# Designing a minibinder for gluconate 5-dehydrogenase

The target is gluconate 5-dehydrogenase from leotiomyceta.

Target sequence: MNYTGSPRPPFRFRENERLSSSPQGFPFPRRSPHRCALKLPRHMISDASGGRIVLISSISAHRVNYPQPQAAYNVSKAGILQLRASLAAEWSQYGIRVNSISPGYMDTALNEGDALAPCRQIWADRNPMGRMGDPREMASPVVFLCSEVAGSYVNGADIVDDGGGLVF

Starting binder sequence: MTAKELFDFLVEYLSSISDNFALFVYDKKTGKLYAYVGKIDDKELYEILEKIADASPEDQIDALAELFRKISEKN

Predicted complex (target, then binder):
Amino acid sequence: MNYTGSPRPPFRFRENERLSSSPQGFPFPRRSPHRCALKLPRHMISDASGGRIVLISSISAHRVNYPQPQAAYNVSKAGILQLRASLAAEWSQYGIRVNSISPGYMDTALNEGDALAPCRQIWADRNPMGRMGDPREMASPVVFLCSEVAGSYVNGADIVDDGGGLVF
Amino acid sequence: MTAKELFDFLVEYLSSISDNFALFVYDKKTGKLYAYVGKIDDKELYEILEKIADASPEDQIDALAELFRKISEKN
């Protein structure tokens, strides 16, 4: 059984910290997703063989969404794409596979109301399958990516699960 | 390091840089799937996450679908 881990806020950069970006200058942990903060401690490496990590990005990481503005969301999700690629490369030596899913728009009750009604038609019209996705259709790739049999050679991939919306 | 420890480490790290992440870590030794969705302090979410961790193969898709529905509703 598992909860989410403790969601307490970990480190935060001190905003006026000197930028010690020279390769030899590692003063203290920095908020660099792939350089300083994500190196596994040595004592944590010994039994990590075979972890399967799936990060959730978005089609908005690949292409600016339409019609709603959400620039900060888009940037955050683009960061997830590069993080998955970096960890896949850096942690493969420990038997860890790291992949991501970029979901398209999902059809839920909250997306049906008031302010989103015009968006729903736009999203469906700009999709070659003519519809939004069902949440079950986003769940299946997680199972595939975590499978020891079906996904064993899939590492560093992003599965765009959007009904083809991104390429249309 | 166990998959649980890896999961806890990643949740802590990712929480420090973003509110809008979701993450799964599969523990191949136990067959459990750990899941996290950032910045949701919701008893219903925790119940969904527990279902995911304990789901049989037959029920995994439905349990994960509940989570994706919850994620979509927060966006």

All structures and effects on binding described here are computed predictions, not measurements.

## The binder's first helix

What does A3I+F9L+A53Q do to the starting binder?

Result: Predicted affinity rises sharply, making this mutant the best design so far. In the first helix, I3 reaches target A48 and G51, where alanine had no lasting contact, and L9 meets target L40 in place of the L38 and M44 touched by phenylalanine. Q53, in the second helix, stays off the interface. A better hydrophobic fit may explain the gain, though no swap is tested alone.

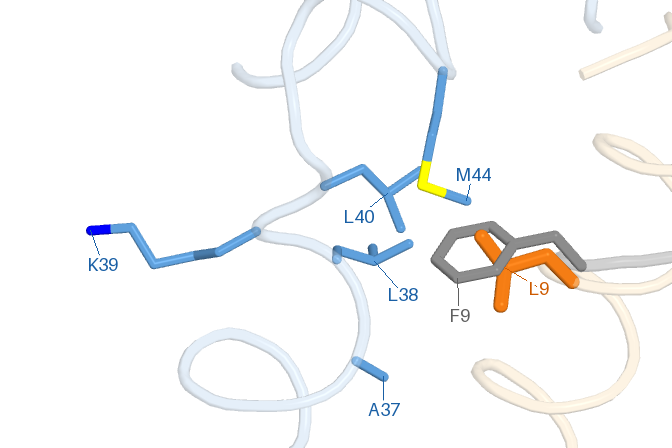
F9L near target L38, L40 and M44, with the old side chain gray, the new one orange and target residues blue. In every panel, a dashed line is a polar contact in that particular model; some don't hold up in repeat predictions, and the text doesn't count them.

How does the binder fare with L6E+L9K+N75I?

Result: It is expected to be a much weaker binder. E6 keeps target W91 but loses A48, and K9 lets go of target L40. Position 75, at the binder's tail, still only grazes the target. Charges probably suit the first helix's hydrophobic face poorly.

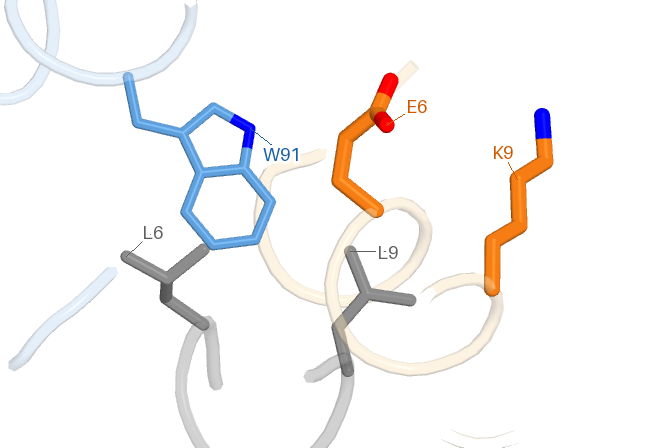
L6E and L9K with target W91, the old binder overlaid on the new pose.

## The pairing strand and the helices around it

What happens with A22I+V25M, both in the binder's first strand?

Result: Predicted binding is weaker. Residue 22 keeps its backbone hydrogen bond and packing with target I56, and residue 25 still rests against target I53. The binder moves, and its Y13 loses target L83, but the contacts do not reveal which swap is responsible.

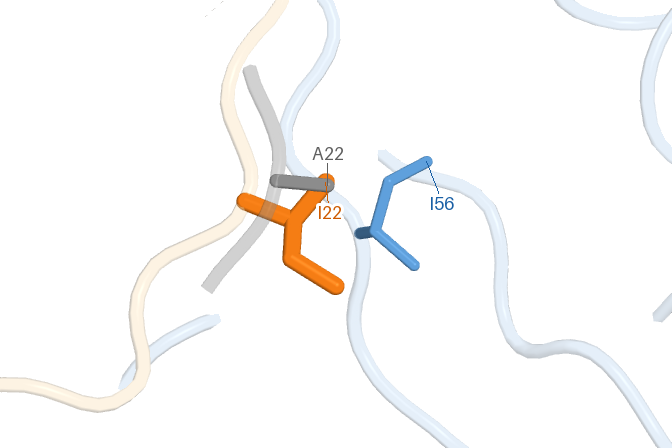
A22I beside target I56.

What is the effect of I3A+S16A+D59E+S72A?

Result: Predicted affinity falls steeply. A3 gives up target A48 and G51, while binder Y13 loses target A37 and L38. The other swaps change little: residue 16 loses a faint contact, E59 has no steady partner and A72 keeps target M106. A looser first helix is a possible cause.

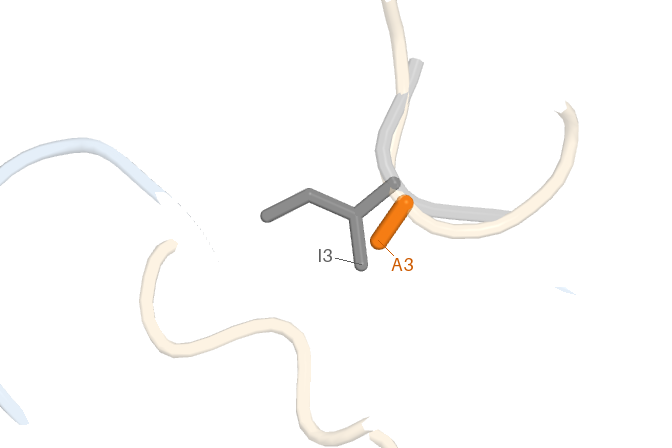
I3A, with the old binder overlaid on the new pose and no target residue near enough to draw.

What about A22I+A65S+S72A+N75Q?

Result: This mutant is expected to enhance affinity and becomes the best design so far. I22 retains target I56. In the third helix, S65 keeps target R136 but loses P135, and A72 moves from target M106 to T108 and P135. Q75 finds target Y3, while binder D62 loses its salt bridge to target R136. A22I and S72A each appeared in a mutant predicted to be weaker, so their value may depend on the accompanying swaps.

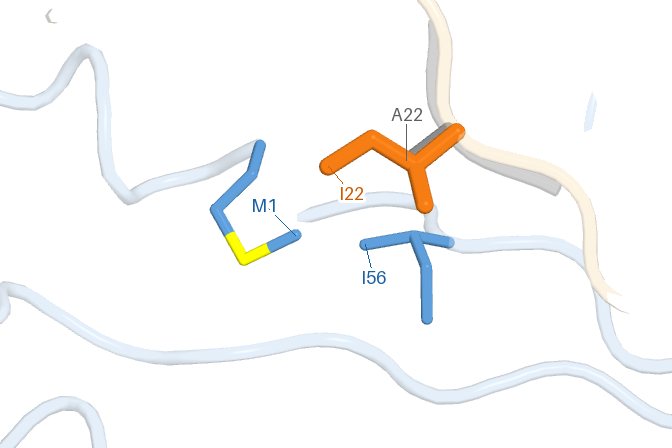
A22I with target M1 and I56.

Where does L10M+E12D+L23I+Q75D lead?

Result: Predicted affinity is much lower. M10 still touches target I53 and W91, I23 adds target I53 to L55, and D12 remains without a partner. D75 loses target Y3, and binder L6 and I61 lose target A48 and V143. The reshaped hydrophobic side chains may fit less well, but the contacts offer no clear explanation.

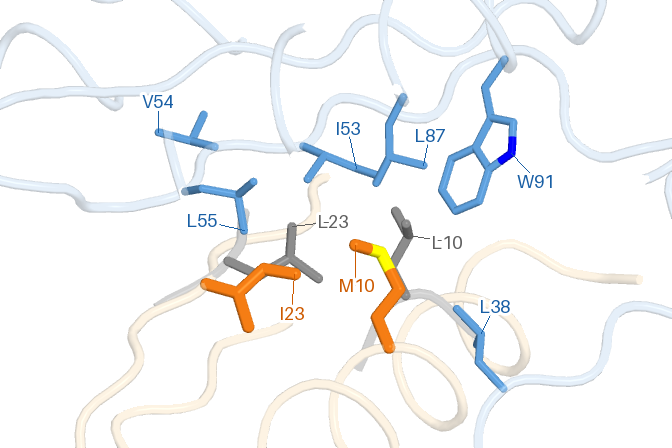
L10M and L23I near target I53, L55, L87 and W91.

How does I3A+Y13F+Y46D+Q75S compare with the best design so far?

Result: Predicted affinity is about the same, and the swaps are not kept. A3 loses target A48, G50 and G51, and S75 loses target Y3. F13 holds target L38 and L83 while trading H34 for P33, and D46 is off the interface. In this combination, neither isoleucine at 3 nor the hydroxyl at 13 seems essential.

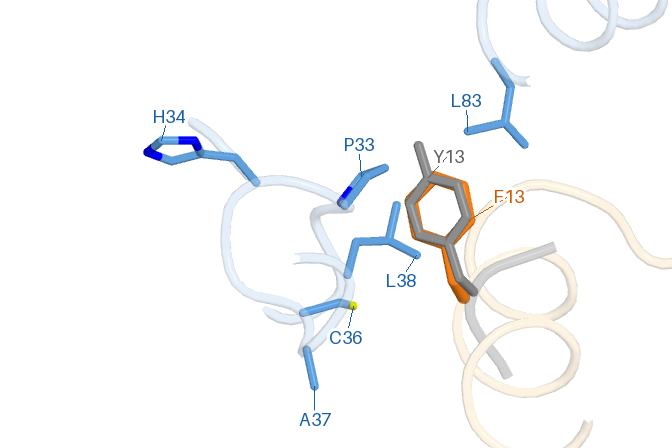
Y13F near target P33, H34, L38 and L83.

What follows from L6E+F24Y?

Result: Predicted binding is far weaker, and the binder sits in a different orientation. E6 hydrogen-bonds to target W91, replacing leucine's packing against W91 and A48. Y24 keeps the strand's backbone bond to target V54 and its contacts with V54, I56 and V142. Both swaps bring polar groups to greasy surfaces, where shedding water is probably costly.

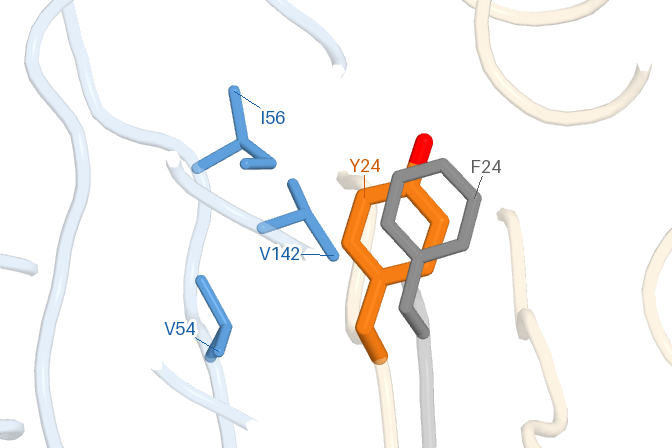
F24Y against target V54, I56 and V142.

## The edges and center of the interface

Does I17V+K39R+I71E+Q75M make a difference?

Result: Predicted affinity is essentially unchanged, so the best design so far stays. None of the new side chains holds a steady contact. Residue 17 had only brushed target H34 and S76, and residue 75 gives up target Y3. These peripheral positions appear tolerant.

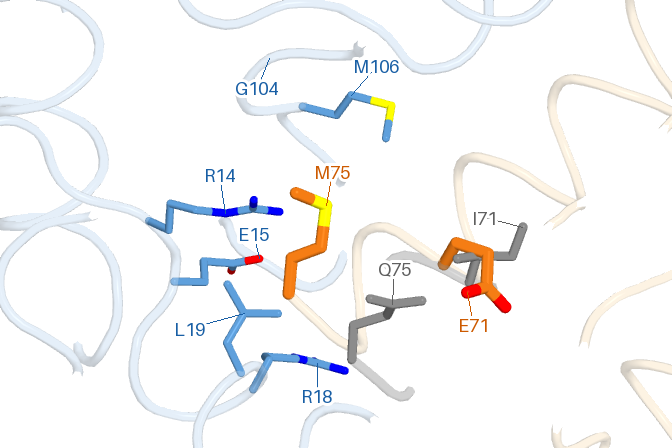
Q75M and I71E near target R14, E15, R18 and M106, the old binder overlaid on the new pose.

What comes of Y13Q+F24Q+K29R+A72M?

Result: The mutant is expected to reduce affinity greatly, and it cannot be placed reliably on the target, so its contacts are unknown. Previously, Y13 covered target H34, L38 and L83, and F24 covered target V54, I56 and V142. K29 bonded to the backbone of target S49, and A72 met target T108 and P135. Replacing two aromatic rings with polar glutamines is a plausible cause.

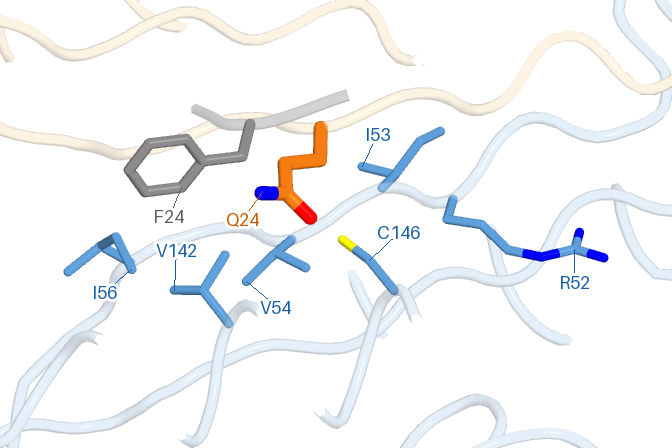
F24Q near target V54, I56 and V142, the mutant overlaid on the earlier design's pose.

What if I3A+I22A+Q75N restores three starting residues?

Result: Predicted affinity drops substantially, and the binder docks differently. A3 loses target A48, G50 and G51, A22 keeps target I56, and N75 trades target Y3 for a hydrogen bond to Y73. An earlier mutant tolerated I3A with a swap at 75, which hints that the larger I22 matters in this setting.

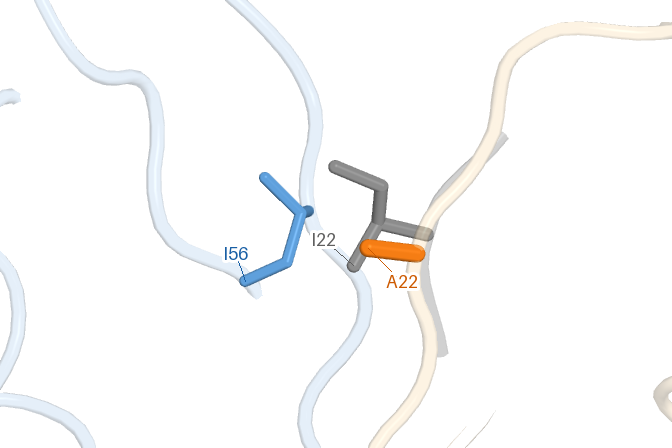
I22A beside target I56, the old binder overlaid on the new pose.

How does the design respond to I3E+E12Q+F68G+R69P?

Result: It is expected to be a far weaker binder, with a different docking arrangement. F68 lay against target P135, M138, A139 and V142, whereas glycine only skims the first two. P69 moves from target R136 to P135, E3 merely brushes target R42 and S46, and Q12 has no partner. Glycine and proline probably destabilize the third helix, on top of the loss of the ring.

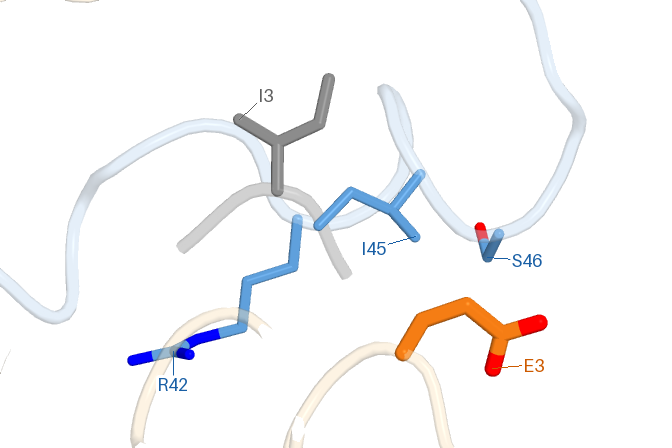
I3E near target R42, I45 and S46, the old binder overlaid on the new pose.

What does I22N+I61R change?

Result: Predicted affinity is lower. N22 retains the backbone bond and contact with target I56, but places an amide beside a hydrocarbon side chain. R61, in the third helix, only grazes target S140 and V143, where isoleucine sat snugly. Either loss of hydrophobic character could contribute.

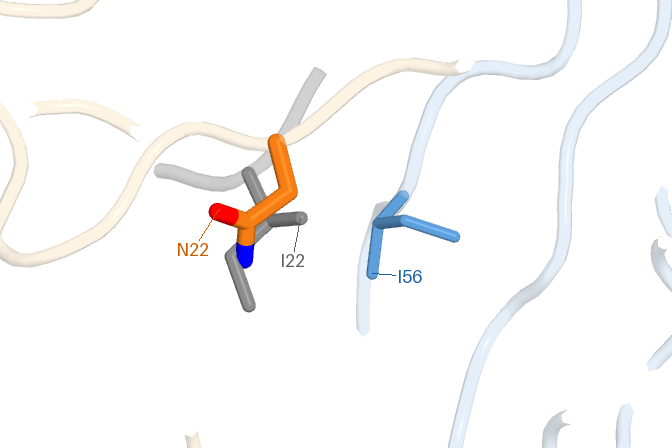
I22N next to target I56, the old binder overlaid on the new pose.

And L10I+N20S+L23M+R69K?

Result: Predicted binding weakens greatly. I10 keeps target W91 but trades I53 for L83 and L87, while M23 adds target I53 to L55. S20 remains marginal, and K69 loses target R136. Binder M1 also comes away from target L40, M44 and A48. Both mutants altering 10 and 23 together fare poorly in the predictions, suggesting that side-chain shape matters there.

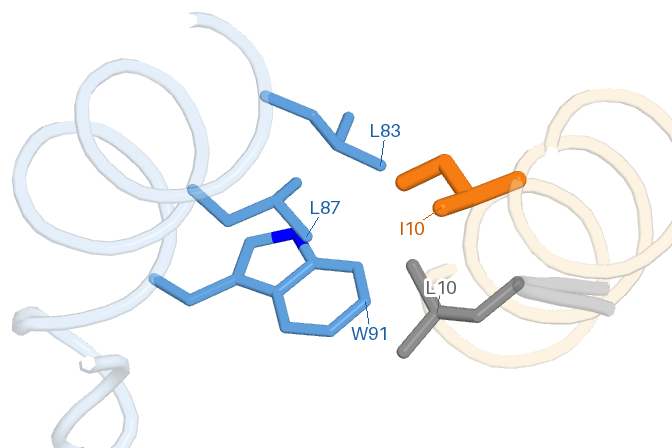
L10I with target L83, L87 and W91, the old binder overlaid on the new pose.

What is the outcome of M1Y+E12Y+S18H+Q75V?

Result: Predicted affinity is far lower. Y1 loses methionine's packing with target L40 and M44 and its backbone bonds to M44 and A48, while V75 loses target Y3. Y12 gains target F28 and P29, and H18 hydrogen-bonds to target S76. These additions apparently cannot offset the losses around the binder's N-terminus.

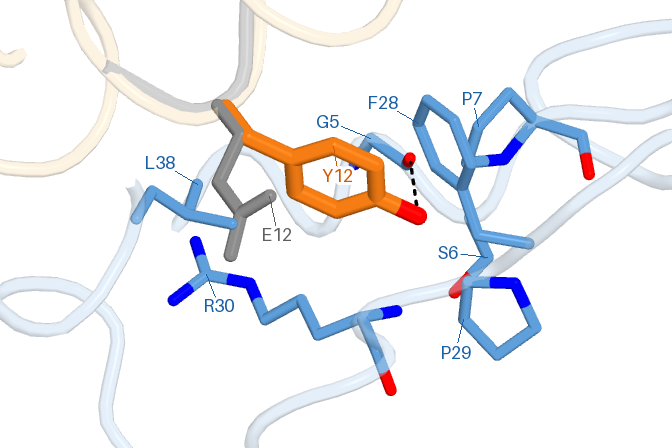
E12Y near target F28 and P29, the old binder overlaid on the new pose.

## The strand, its adjoining loop and the third helix

What does K28L+L64I bring?

Result: Predicted affinity is higher, and this mutant is now the best design so far. K28, in the loop after the first strand, formed a salt bridge with target E148 but lay close to the positively charged target R52. L28 keeps the backbone bond to target G50 and nestles against G50, G51, R52 and E148. I64 touches target A139 and V142, as leucine did. Relief of charge repulsion may outweigh the lost salt bridge, though I64 could also contribute.

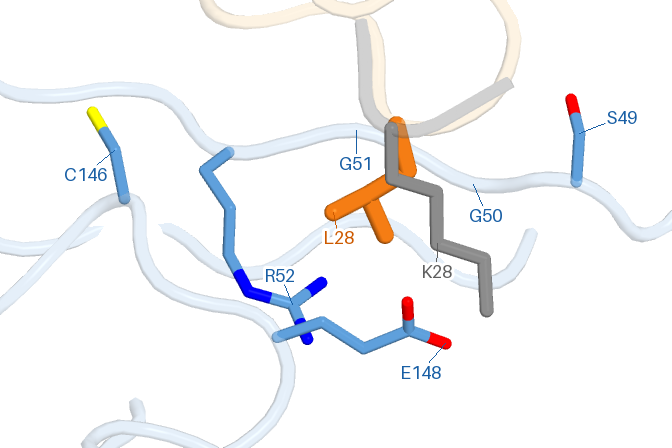
K28L among target G50, G51, R52 and E148.

How does F24Y+F68L affect binding?

Result: The pair is expected to reduce affinity sharply, and no trustworthy bound arrangement emerges. The two phenylalanines shared target I56 and V142, with F68 also covering target M106, P135, M138 and A139. An added hydroxyl and a smaller side chain may disrupt this joint hydrophobic core.

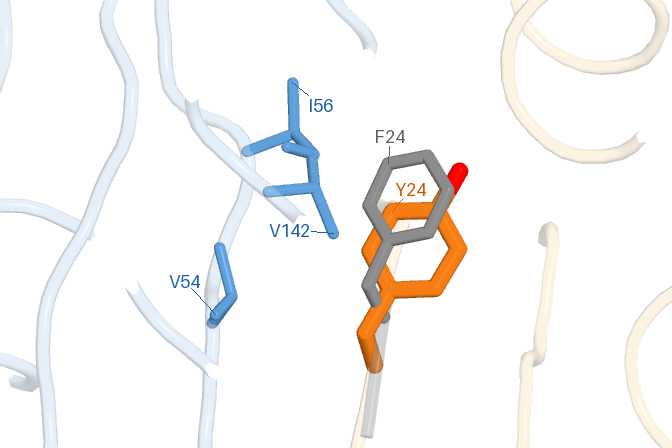
F24Y with target V54, I56 and V142.

What happens with V25M+L28K?

Result: Predicted affinity falls. M25 still contacts target I53. K28 again puts a positive charge near target R52 and loses the backbone bond to target G50. This fits the repulsion idea, but V25M also appeared in an earlier mutant predicted to be weaker, so the cause remains uncertain.

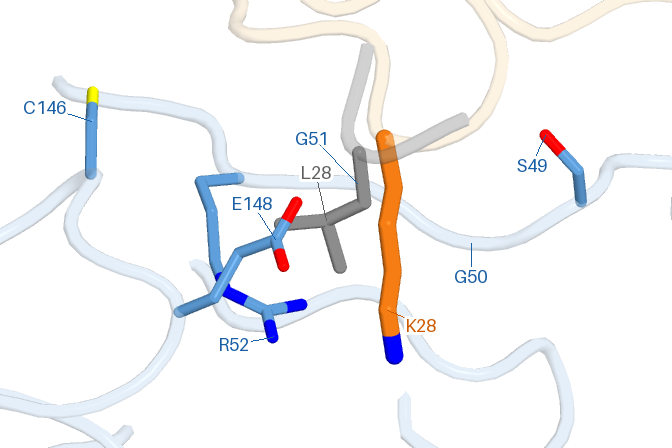
L28K near target G50, R52 and E148.

## The whole interface

The best design overall carries A3I+F9L+A22I+K28L+A53Q+L64I+A65S+S72A+N75Q. It is modelled with a confident interface and is expected to be a much stronger binder than the starting design.

Final binder sequence: MTIKELFDLLVEYLSSISDNFILFVYDLKTGKLYAYVGKIDDKELYEILEKIQDASPEDQIDAISELFRKIAEKQ

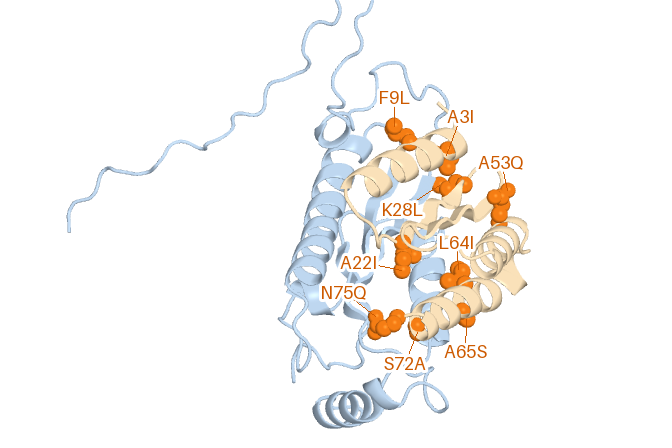
The final complex, with the target pale blue, the binder pale orange and side chains that differ from the start as orange spheres.

What does this target want from a binder?

The predictions favor a strand that pairs with the target's backbone, through binder residues 22, 24, 26 and 28 against target I56, V54, R52 and G50. Phenylalanines at binder 24 and 68 cover the hydrophobic patch around target I56 and V142, supported by aliphatic side chains at 22, 61 and 64. An uncharged leucine at 28 appears to suit the spot beside target R52.

At the binder's N-terminal end, the predictions favor methionine at 1 against target M44, leucines at 6 and 10 against target W91, leucine at 9, and an aromatic ring at 13 against target L38 and L83. Binder positions 17, 39, 46, 71 and 75 look more permissive.

Although no swap is isolated, the predictions argue against charges at binder 6, 9 and 61, polar groups at 22 and 24, methionine at 25, a smaller side chain at 68, and glycine or proline within the third helix.